# Fitting an antibody to a DUF559 protein

A lysine sits in a loop just beyond a helix, with two arginines close behind it. It marks a positively charged site on our target, a DUF559 domain-containing protein from the Rhizobium/Agrobacterium group. The binder is an antibody Fv. Every structure here is predicted, and every verdict on binding is computed from those models rather than measured.

Target: MADHTGKKASKRHPGKTAQARRLRRDETDAEYRLWYELKSRRLNDFKFSRQVPLGPYIADFVCREKMLIVELDGSQHASSTHDRQRTLWLNTQGYAVLRFWNHEIFEELSQTLDTILVVLNTGTFLPDHPDRYSPALATGNRHQ

Starting design: VH: QITLKESGPTLVKPTQTLTLTCTFSGFSLSESGAEISWIRQPPGKALEWLASIEPIDLKDYNPSLKSRLTVTKDTSKNQVVLTMTNMDPVDTATYYCAREFNGYFDYWGQGTLVTVSS VL: DIQMTQSPSSLSTSVGDRVTITCRASQDIGPYLAWYQQKPGKAPKLLIYDASNLQSGVASRFSGSGSGTDFTFTISSLQPEDVATYFCQQTLREPLTFGQGTKLEIK

Folding the sequences together gives this model.
């Protein structure tokens, strides 16, 4: 489900099965777990905010200094037209978008944090997987 | 409906330990990723942040008061407890618990006035 | 620690008037500022977060602006129920710190 706030539908799964209910719980736990690593400048003194309204959308985690959005994906992700429109819009606003699966937060947290740090420190990432990183679209000035 | 409420003594003698309990409802720390914070306000003065506690039992304290503060939680009872040692008359204030989000406080308890007097 | 200084300390104005309160941070805090309303004997109420975002359920006559060190809070048309003390708070880094408040009264 996509709502008019732009929140990704994966945060509120349709709930057709017990598996869908478990996936919704896992998404909340994944957001919480990553947030504890990011909050209060715990990741190399970078400031993150969570659940940030940006235009018609709500971003999972934002570092405004670096114009970086970090998003967590569950069973429903960037293959939808809405998700592509959302990502492109965010890119036109000057934000890069870096994505991780919820299971990576539980299984590969150290690598996830290292990847976030690479992008924070270098301002770029050449993705091994096109769904991982969507760079900001270049503009002469940010207009927002 | 989100609510928070502070409970504990309203009068404490100098050198005693203050224990305050925040009981909250309408959200779960573990499910929301929310934090509970303690903030105090001396009569006629600015608010002062004291401490925050997260669902995973991570704690943050105001450095100026850290040696005197302990915050703990009981998530099964939706309670957070603040302990402040060696109370002094300058600690007289209204003590609030509040829900913290991104460093700001979107829901507050009604507050409890604690007077420290001999 | 980041100090937050508000001005004026008190303000008396008429219903319908535009009210402006300022908050200055001792260092650059970007947009990381919140505004609260506190009525006598009550807990603070969040009005604005991230300098300019209106909290859900808050009347549209309240607004905020600014970034860096200088911030402005505005009530576009003062209503009788707006009599309160207003506080700013920085959210950039711990310890989280508050302004000393501006007491708003009606003439």
């Amino acid at each position: 489900m996509a709502d008019h706030t732009g929140k990704k539908a994966s945060k509120r799964h349709p709930g057709k099965t017990a598996q869908a209910r478990r996936l919704r719980r896992d998404e909340t736990d994944a957001e919480y777990r990553l947030w504890y690593e990011l909050k209060s400048r715990r990741l190399n003194d970078f400031k993150f905010s969570r659940q940030v309204p940006l235009g018609p959308y709500i971003a999972d985690f934002v570092c405004r200094e670096k114009m970086l959005i970090v998003e967590l994906d569950g069973s429903q992700h960037a293959s939808s037209t809405h998700d592509r429109q959302r990502t492109l819009w965010l890119n036109t606003q000057g934000y890069a978008v870096l994505r991780f699966w919820n299971h990576e937060i539980f299984e590969e947290l150290s690598q996830t944090l290292d990847t976030i740090l690479v992008v924070l420190n270098t301002g770029t990432f050449l993705p091994d997987h096109p769904d991982r990183y969507s760079p900001a679209l270049a503009t002469g000035n940010r207009h927002q | 409906q989100i609510t928070l409420k502070e409970s504990g003594p309203t009068l404490v003698k100098p050198t005693q330990t203050l224990t305050l309990t925040c009981t909250f409802s309408g959200f779960s720390l573990s499910e929301s990723g929310a934090e509970i914070s303690w903030i105090r306000q001396p009569p006629g003065k600015a608010l002062e942040w004291l401490a925050s506690i997260e669902p995973i039992d991570l704690k943050d304290y105001n450095p100026s008061l850290k040696s005197r503060l302990t915050v703990t939680k009981d998530t099964s009872k939706n309670q957070v407890v603040l302990t402040m040692t060696n109370m002094d008359p300058v600690d007289t204030a209204t003590y609030y618990c509040a829900r913290e989000f991104n460093g700001y406080f979107d829901y507050w308890g009604q507050g409890t006035l604690v007077t420290v007097s001999s | 620690d980041i100090q937050m200084t508000q001005s004026p300390s008190s303000l008396s104005t008429s219903v319908g008037d535009r009210v402006t309160i300022t908050c200055r941070a001792s260092q650059d805090i970007g947009p990381y500022l919140a505004w609260y309303q506190q009525k006598p004997g009550k807990a603070p109420k969040l009005l604005i977060y991230d300098a300019s975002n209106l909290q859900s359920g808050v009347a549209s006559r309240f607004s905020g602006s600014g970034s860096g060190t200088d911030f402005t809070f505005t009530i576009s048309s003062l209503q009788p129920e707006d009599v309160a003390t207003y506080f700013c708070q920085q959210t950039l880094r711990e310890p989280l710190t508050f302004g000393q408040g501006t007491k708003l009264e009606i003439k």

Antibody residues carry H: or L: for the heavy or light chain, and target residues have no prefix. Numbering is sequential along each chain. Each mutant is made from and compared with the template, the best design so far.

## H: glycine 33 to phenylalanine

H:Gly33, in CDR-H1, only grazes Tyr32, Tyr36 and Arg50. The mutant is a far poorer predicted binder and is set aside. It has no reliable modelled pose, perhaps because the ring needs more room than glycine leaves.

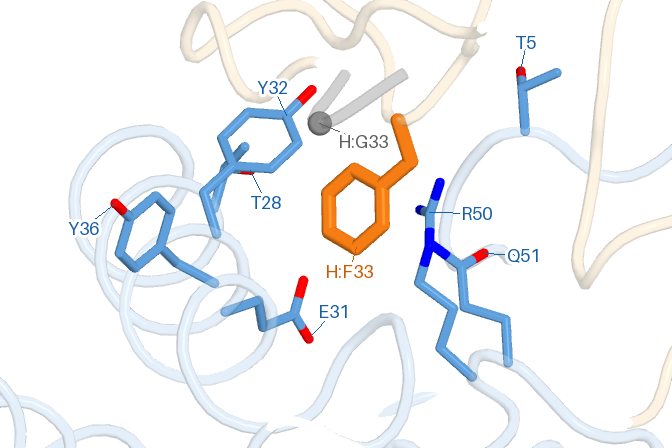
H: glycine 33 (gray) to phenylalanine (orange), with target residues including Tyr32, Tyr36 and Arg50 in blue. Dashes in these pictures mark polar contacts in a single prediction; the discussion ignores those that don't recur across predictions.

## H: alanine 34 to valine

Next door, H:Ala34 makes no lasting contact with the target. Valine is computed to be strongly unfavorable, so alanine stays. The docking becomes uncertain, and the contacts do not explain why.

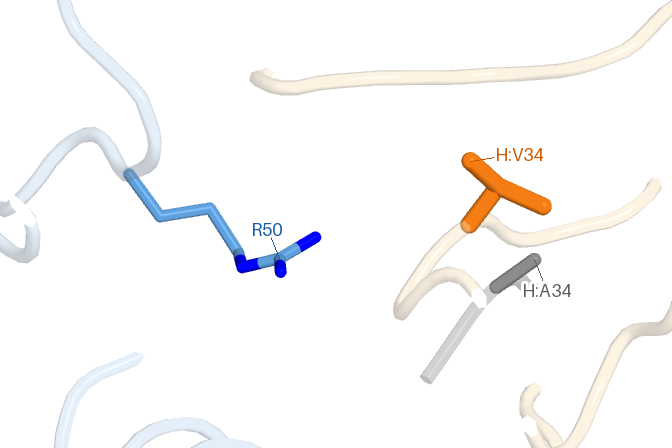
H: alanine 34 to valine, shown with Arg50.

## H: aspartate 60 to threonine

H:Asp60, in CDR-H2, forms salt bridges with Lys39 and Arg42. This mutant is predicted to bind worse and is dropped. No clear pose emerges, plausibly because a neutral threonine cannot replace those charge pairs.

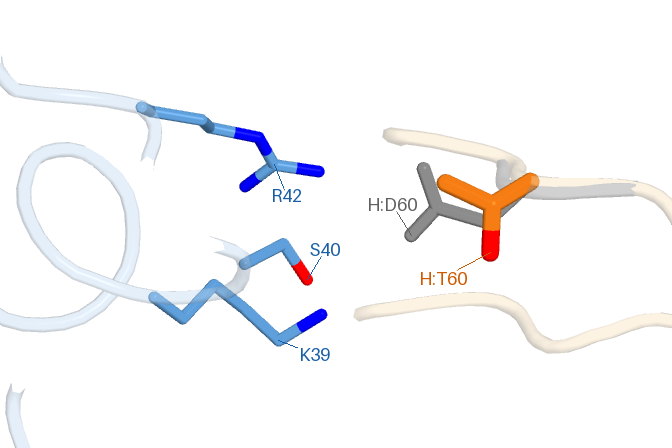
H: aspartate 60 to threonine, overlaid on the template's pose near Lys39, Ser40 and Arg42.

## L: arginine 93 to serine

In CDR-L3, L:Arg93 pairs with Asp45 and lies against Arg41 despite their like charges. Predicted binding is much worse with serine, and arginine is kept. The mutant cannot be placed reliably, suggesting that the salt bridge and packing outweigh the repulsion.

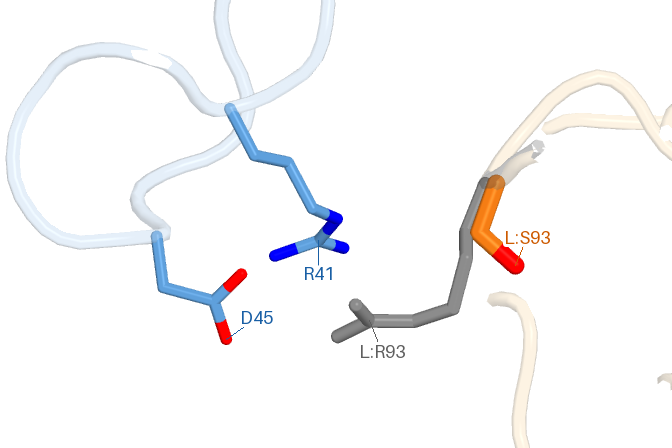
L: arginine 93 to serine, overlaid on the template's pose near Arg41 and Asp45.

## H: glycine 103 to glutamine

H:Gly103, in CDR-H3, has no consistent partner on the target. Glutamine gives a far better predicted binder, which becomes the template.

The new residue rests against Ser40 and hydrogen-bonds to its backbone and to Lys47. The pose also shifts. The H:Gly33 backbone gains a hydrogen bond to Tyr32, H:Glu35 gains one to Trp35, and H:Glu54 meets Tyr32. Both glutamates stop packing against Lys39, and H:Glu54 loses its salt bridge to Arg42. An amide that can both donate and accept hydrogen bonds probably suits this polar target loop, though the shift may contribute too.

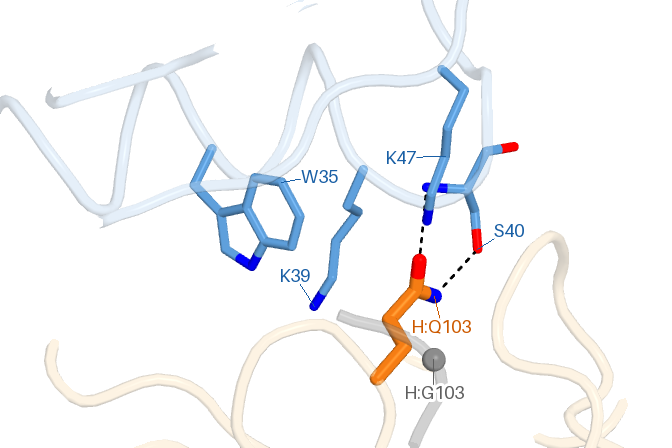
H: glycine 103 to glutamine, with Trp35, Lys39, Ser40 and Lys47.

## H: proline 55 to glutamate

H:Pro55, in CDR-H2, sits against the ring of Tyr32. The mutation is computed to be highly unfavorable and is not kept. No dependable pose remains. Proline may supply both a nonpolar face for the tyrosine and a stiff turn for the loop.

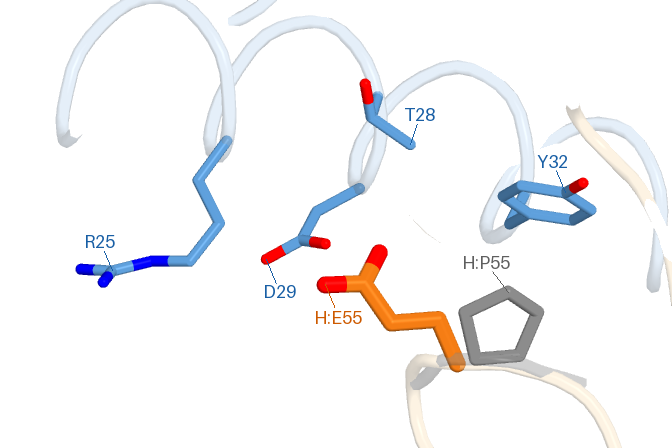
H: proline 55 to glutamate, overlaid on the template's pose near Arg25, Thr28, Asp29 and Tyr32.

## H: isoleucine 56 to leucine

Neighboring H:Ile56 nestles against Asp29, Tyr32 and Arg33 on the target helix. With leucine, the antibody is predicted to bind far worse, so the template stands. Its placement is uncertain. Since the two side chains are isomers, the position of the branch probably matters to the fit.

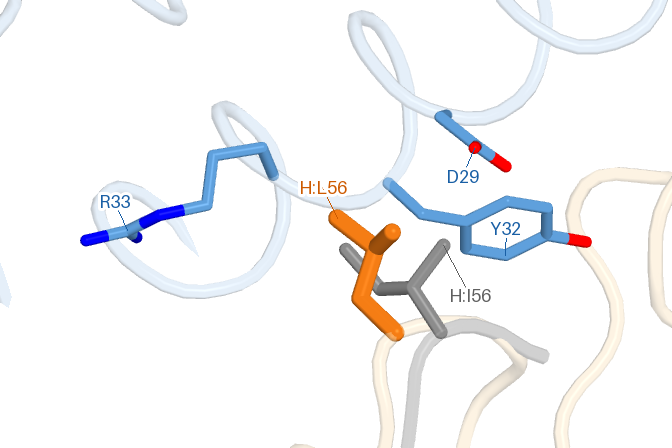
H: isoleucine 56 to leucine, overlaid on the template's pose near Asp29, Tyr32 and Arg33.

## H: proline 55 to glycine and L: glutamate 94 to leucine

H:Pro55 touches Tyr32, while L:Glu94, in CDR-L3, pairs with Arg42 and holds Ser40 through packing and a backbone hydrogen bond. The double mutant is a much poorer predicted binder and is discarded. It finds no convincing pose, which could reflect a looser loop, a lost charge or both.

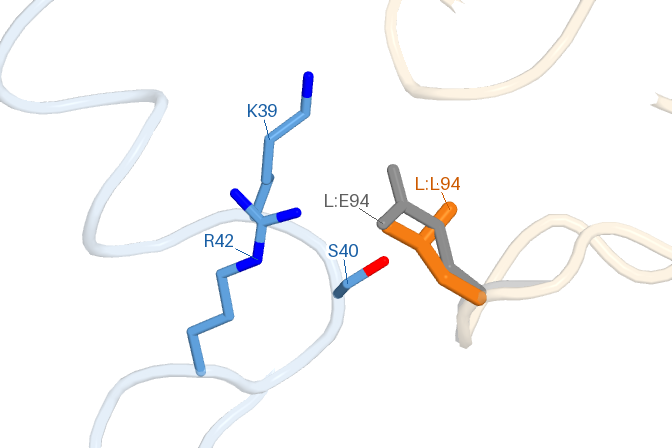
L: glutamate 94 to leucine, overlaid on the template's pose near Lys39, Ser40 and Arg42.

## L: proline 31 to glutamate

L:Pro31, in CDR-L1, makes no regular contact with the target. This mutant is predicted to bind better and takes over as the template.

L:Glu31 forms a salt bridge with Arg64. Elsewhere, the L:Leu92 backbone gains a hydrogen bond to Lys47, and L:Arg93 settles against Ser40. The benefit could come from the new contacts or simply from replacing a rigid proline with a flexible polar residue.

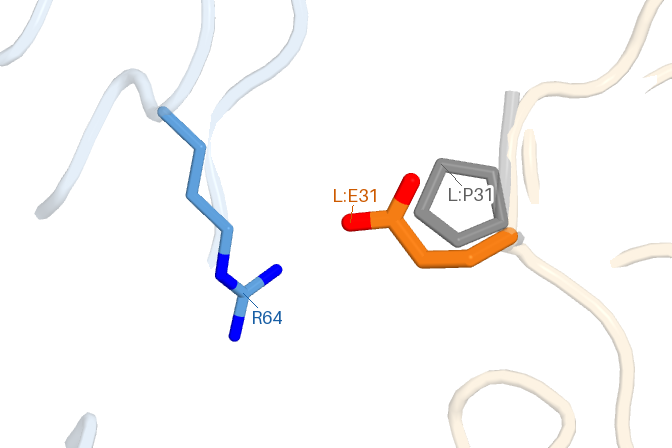
L: proline 31 to glutamate, shown with Arg64.

## L: glutamate 31 to glutamine

This mutation neutralizes L:Glu31, which pairs with Arg64. Predicted binding is essentially unchanged, and the template keeps glutamate. Glutamine has no persistent target contact, so the earlier gain probably owes more to replacing proline than to the salt bridge.

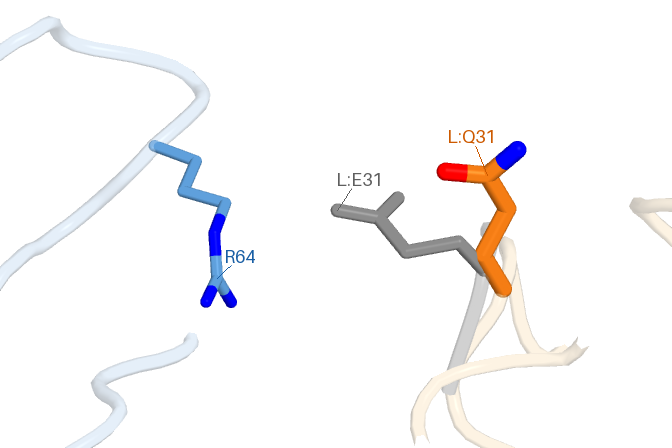
L: glutamate 31 to glutamine, shown with Arg64.

## H: glycine 33 to aspartate and L: leucine 92 to phenylalanine

H:Gly33 now brushes Thr28 and Tyr32. L:Leu92, in CDR-L3, lies against Arg41 and Lys47, and its backbone hydrogen-bonds to the lysine. The pair is computed to be roughly neutral and is not carried forward.

H:Asp33 only skims Tyr32, and L:Phe92 keeps just the Arg41 contact. Packing is also lost between H:Glu35 and Tyr32, and between L:Arg93 and Ser40. Both mutations may be tolerated, or their effects may cancel.

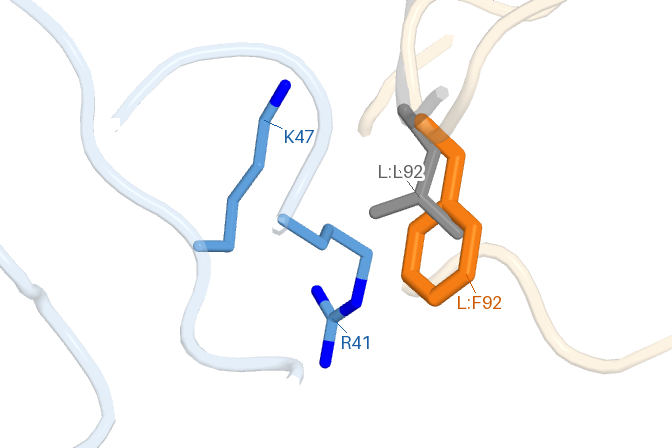
L: leucine 92 to phenylalanine, with Arg41 and Lys47.

## H: glutamate 54 to aspartate and L: leucine 92 to aspartate

H:Glu54, in CDR-H2, rests on Tyr32 and Tyr36 and pairs with Lys39, while L:Leu92 contacts Arg41 and Lys47. Together the mutations are computed to be favorable, and both enter the template.

The shorter H:Asp54 hardly reaches Tyr32, and L:Glu94 picks up a salt bridge to Lys39. L:Asp92 keeps the Arg41 packing and the backbone hydrogen bond to Lys47, and adds a salt bridge to Arg41. An acid beside that arginine is a plausible benefit, but neither mutation is tested alone.

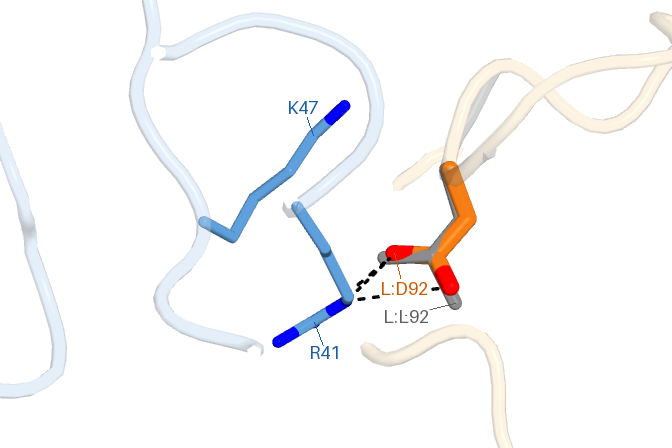
L: leucine 92 to aspartate, with Arg41 and Lys47.

## H: glutamate 35 to phenylalanine

H:Glu35, in CDR-H1, touches Tyr32, hydrogen-bonds to Trp35 and forms a salt bridge with Lys39. The mutant is predicted to bind about equally well, leaving the template unchanged.

The ring lies against Tyr32, Trp35 and Arg50. Meanwhile, the H:Ala34 backbone loses a hydrogen bond to Tyr32, and H:Gln103 loses its Lys39 packing and a hydrogen bond to Ser40. Aromatic packing seems to offset the lost polar contacts.

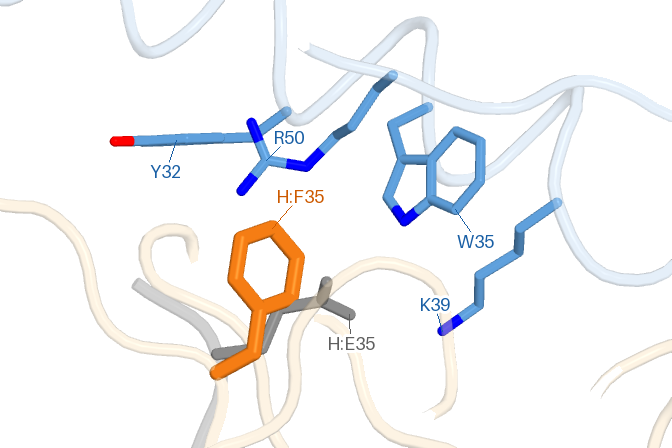
H: glutamate 35 to phenylalanine, with Tyr32, Trp35, Lys39 and Arg50.

## H: leucine 58 to aspartate and L: glutamate 94 to leucine

H:Leu58, in CDR-H2, leans on Tyr36, and L:Glu94 holds Ser40 while pairing with Lys39 and Arg42. The result is a far poorer predicted binder, so neither mutation is kept. Its pose is unresolved. Losing nonpolar packing, losing the salt bridges or both could be responsible.

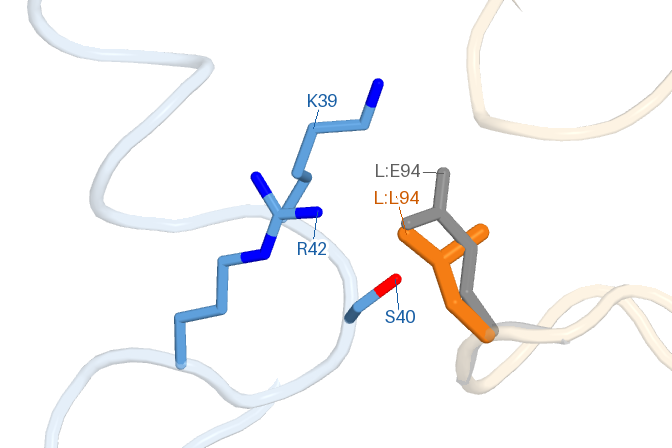
L: glutamate 94 to leucine, superimposed on the template's pose beside Lys39, Ser40 and Arg42.

## The final design

The best design in the series carries H:Asp54, H:Gln103, L:Glu31 and L:Asp92. It is predicted to bind far better than the start, with a confidently modelled interface.

Final design: VH: QITLKESGPTLVKPTQTLTLTCTFSGFSLSESGAEISWIRQPPGKALEWLASIDPIDLKDYNPSLKSRLTVTKDTSKNQVVLTMTNMDPVDTATYYCAREFNQYFDYWGQGTLVTVSS VL: DIQMTQSPSSLSTSVGDRVTITCRASQDIGEYLAWYQQKPGKAPKLLIYDASNLQSGVASRFSGSGSGTDFTFTISSLQPEDVATYFCQQTDREPLTFGQGTKLEIK

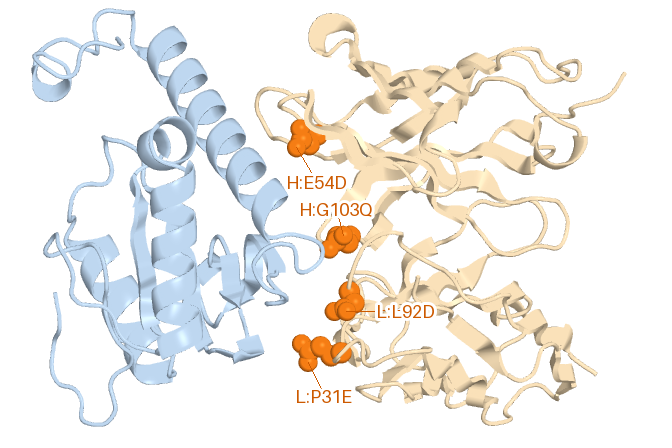
The final complex, with the target pale blue, the antibody pale orange and side chains that differ from the start as orange spheres.

## What this target wants from a binder

The predictions favor acidic and polar partners for the target's basic loop. H:Asp60 and L:Glu94 face Lys39 and Arg42, and L:Asp92 faces Arg41. The clearest single gain is glutamine at H:103, whose amide reaches Ser40 and Lys47. A positive charge has its place too, with L:Arg93 opposite Asp45.

Along the helix, the models favor closely fitted nonpolar side chains: H:Pro55 and H:Ile56 around Tyr32, and H:Leu58 on Tyr36. H:Phe101 and H:Asn102 cover the strand around Arg50, though neither is varied. There is more freedom at L:31, which accepts glutamate or glutamine, and at H:35, which accepts glutamate or phenylalanine.

The predictions argue against larger hydrophobic residues at H:33 and H:34, against reshaping H:Pro55 or H:Ile56, and against removing the charges of H:Asp60 or L:Arg93. Leucine at L:94 also looks risky, although it appears only alongside other mutations.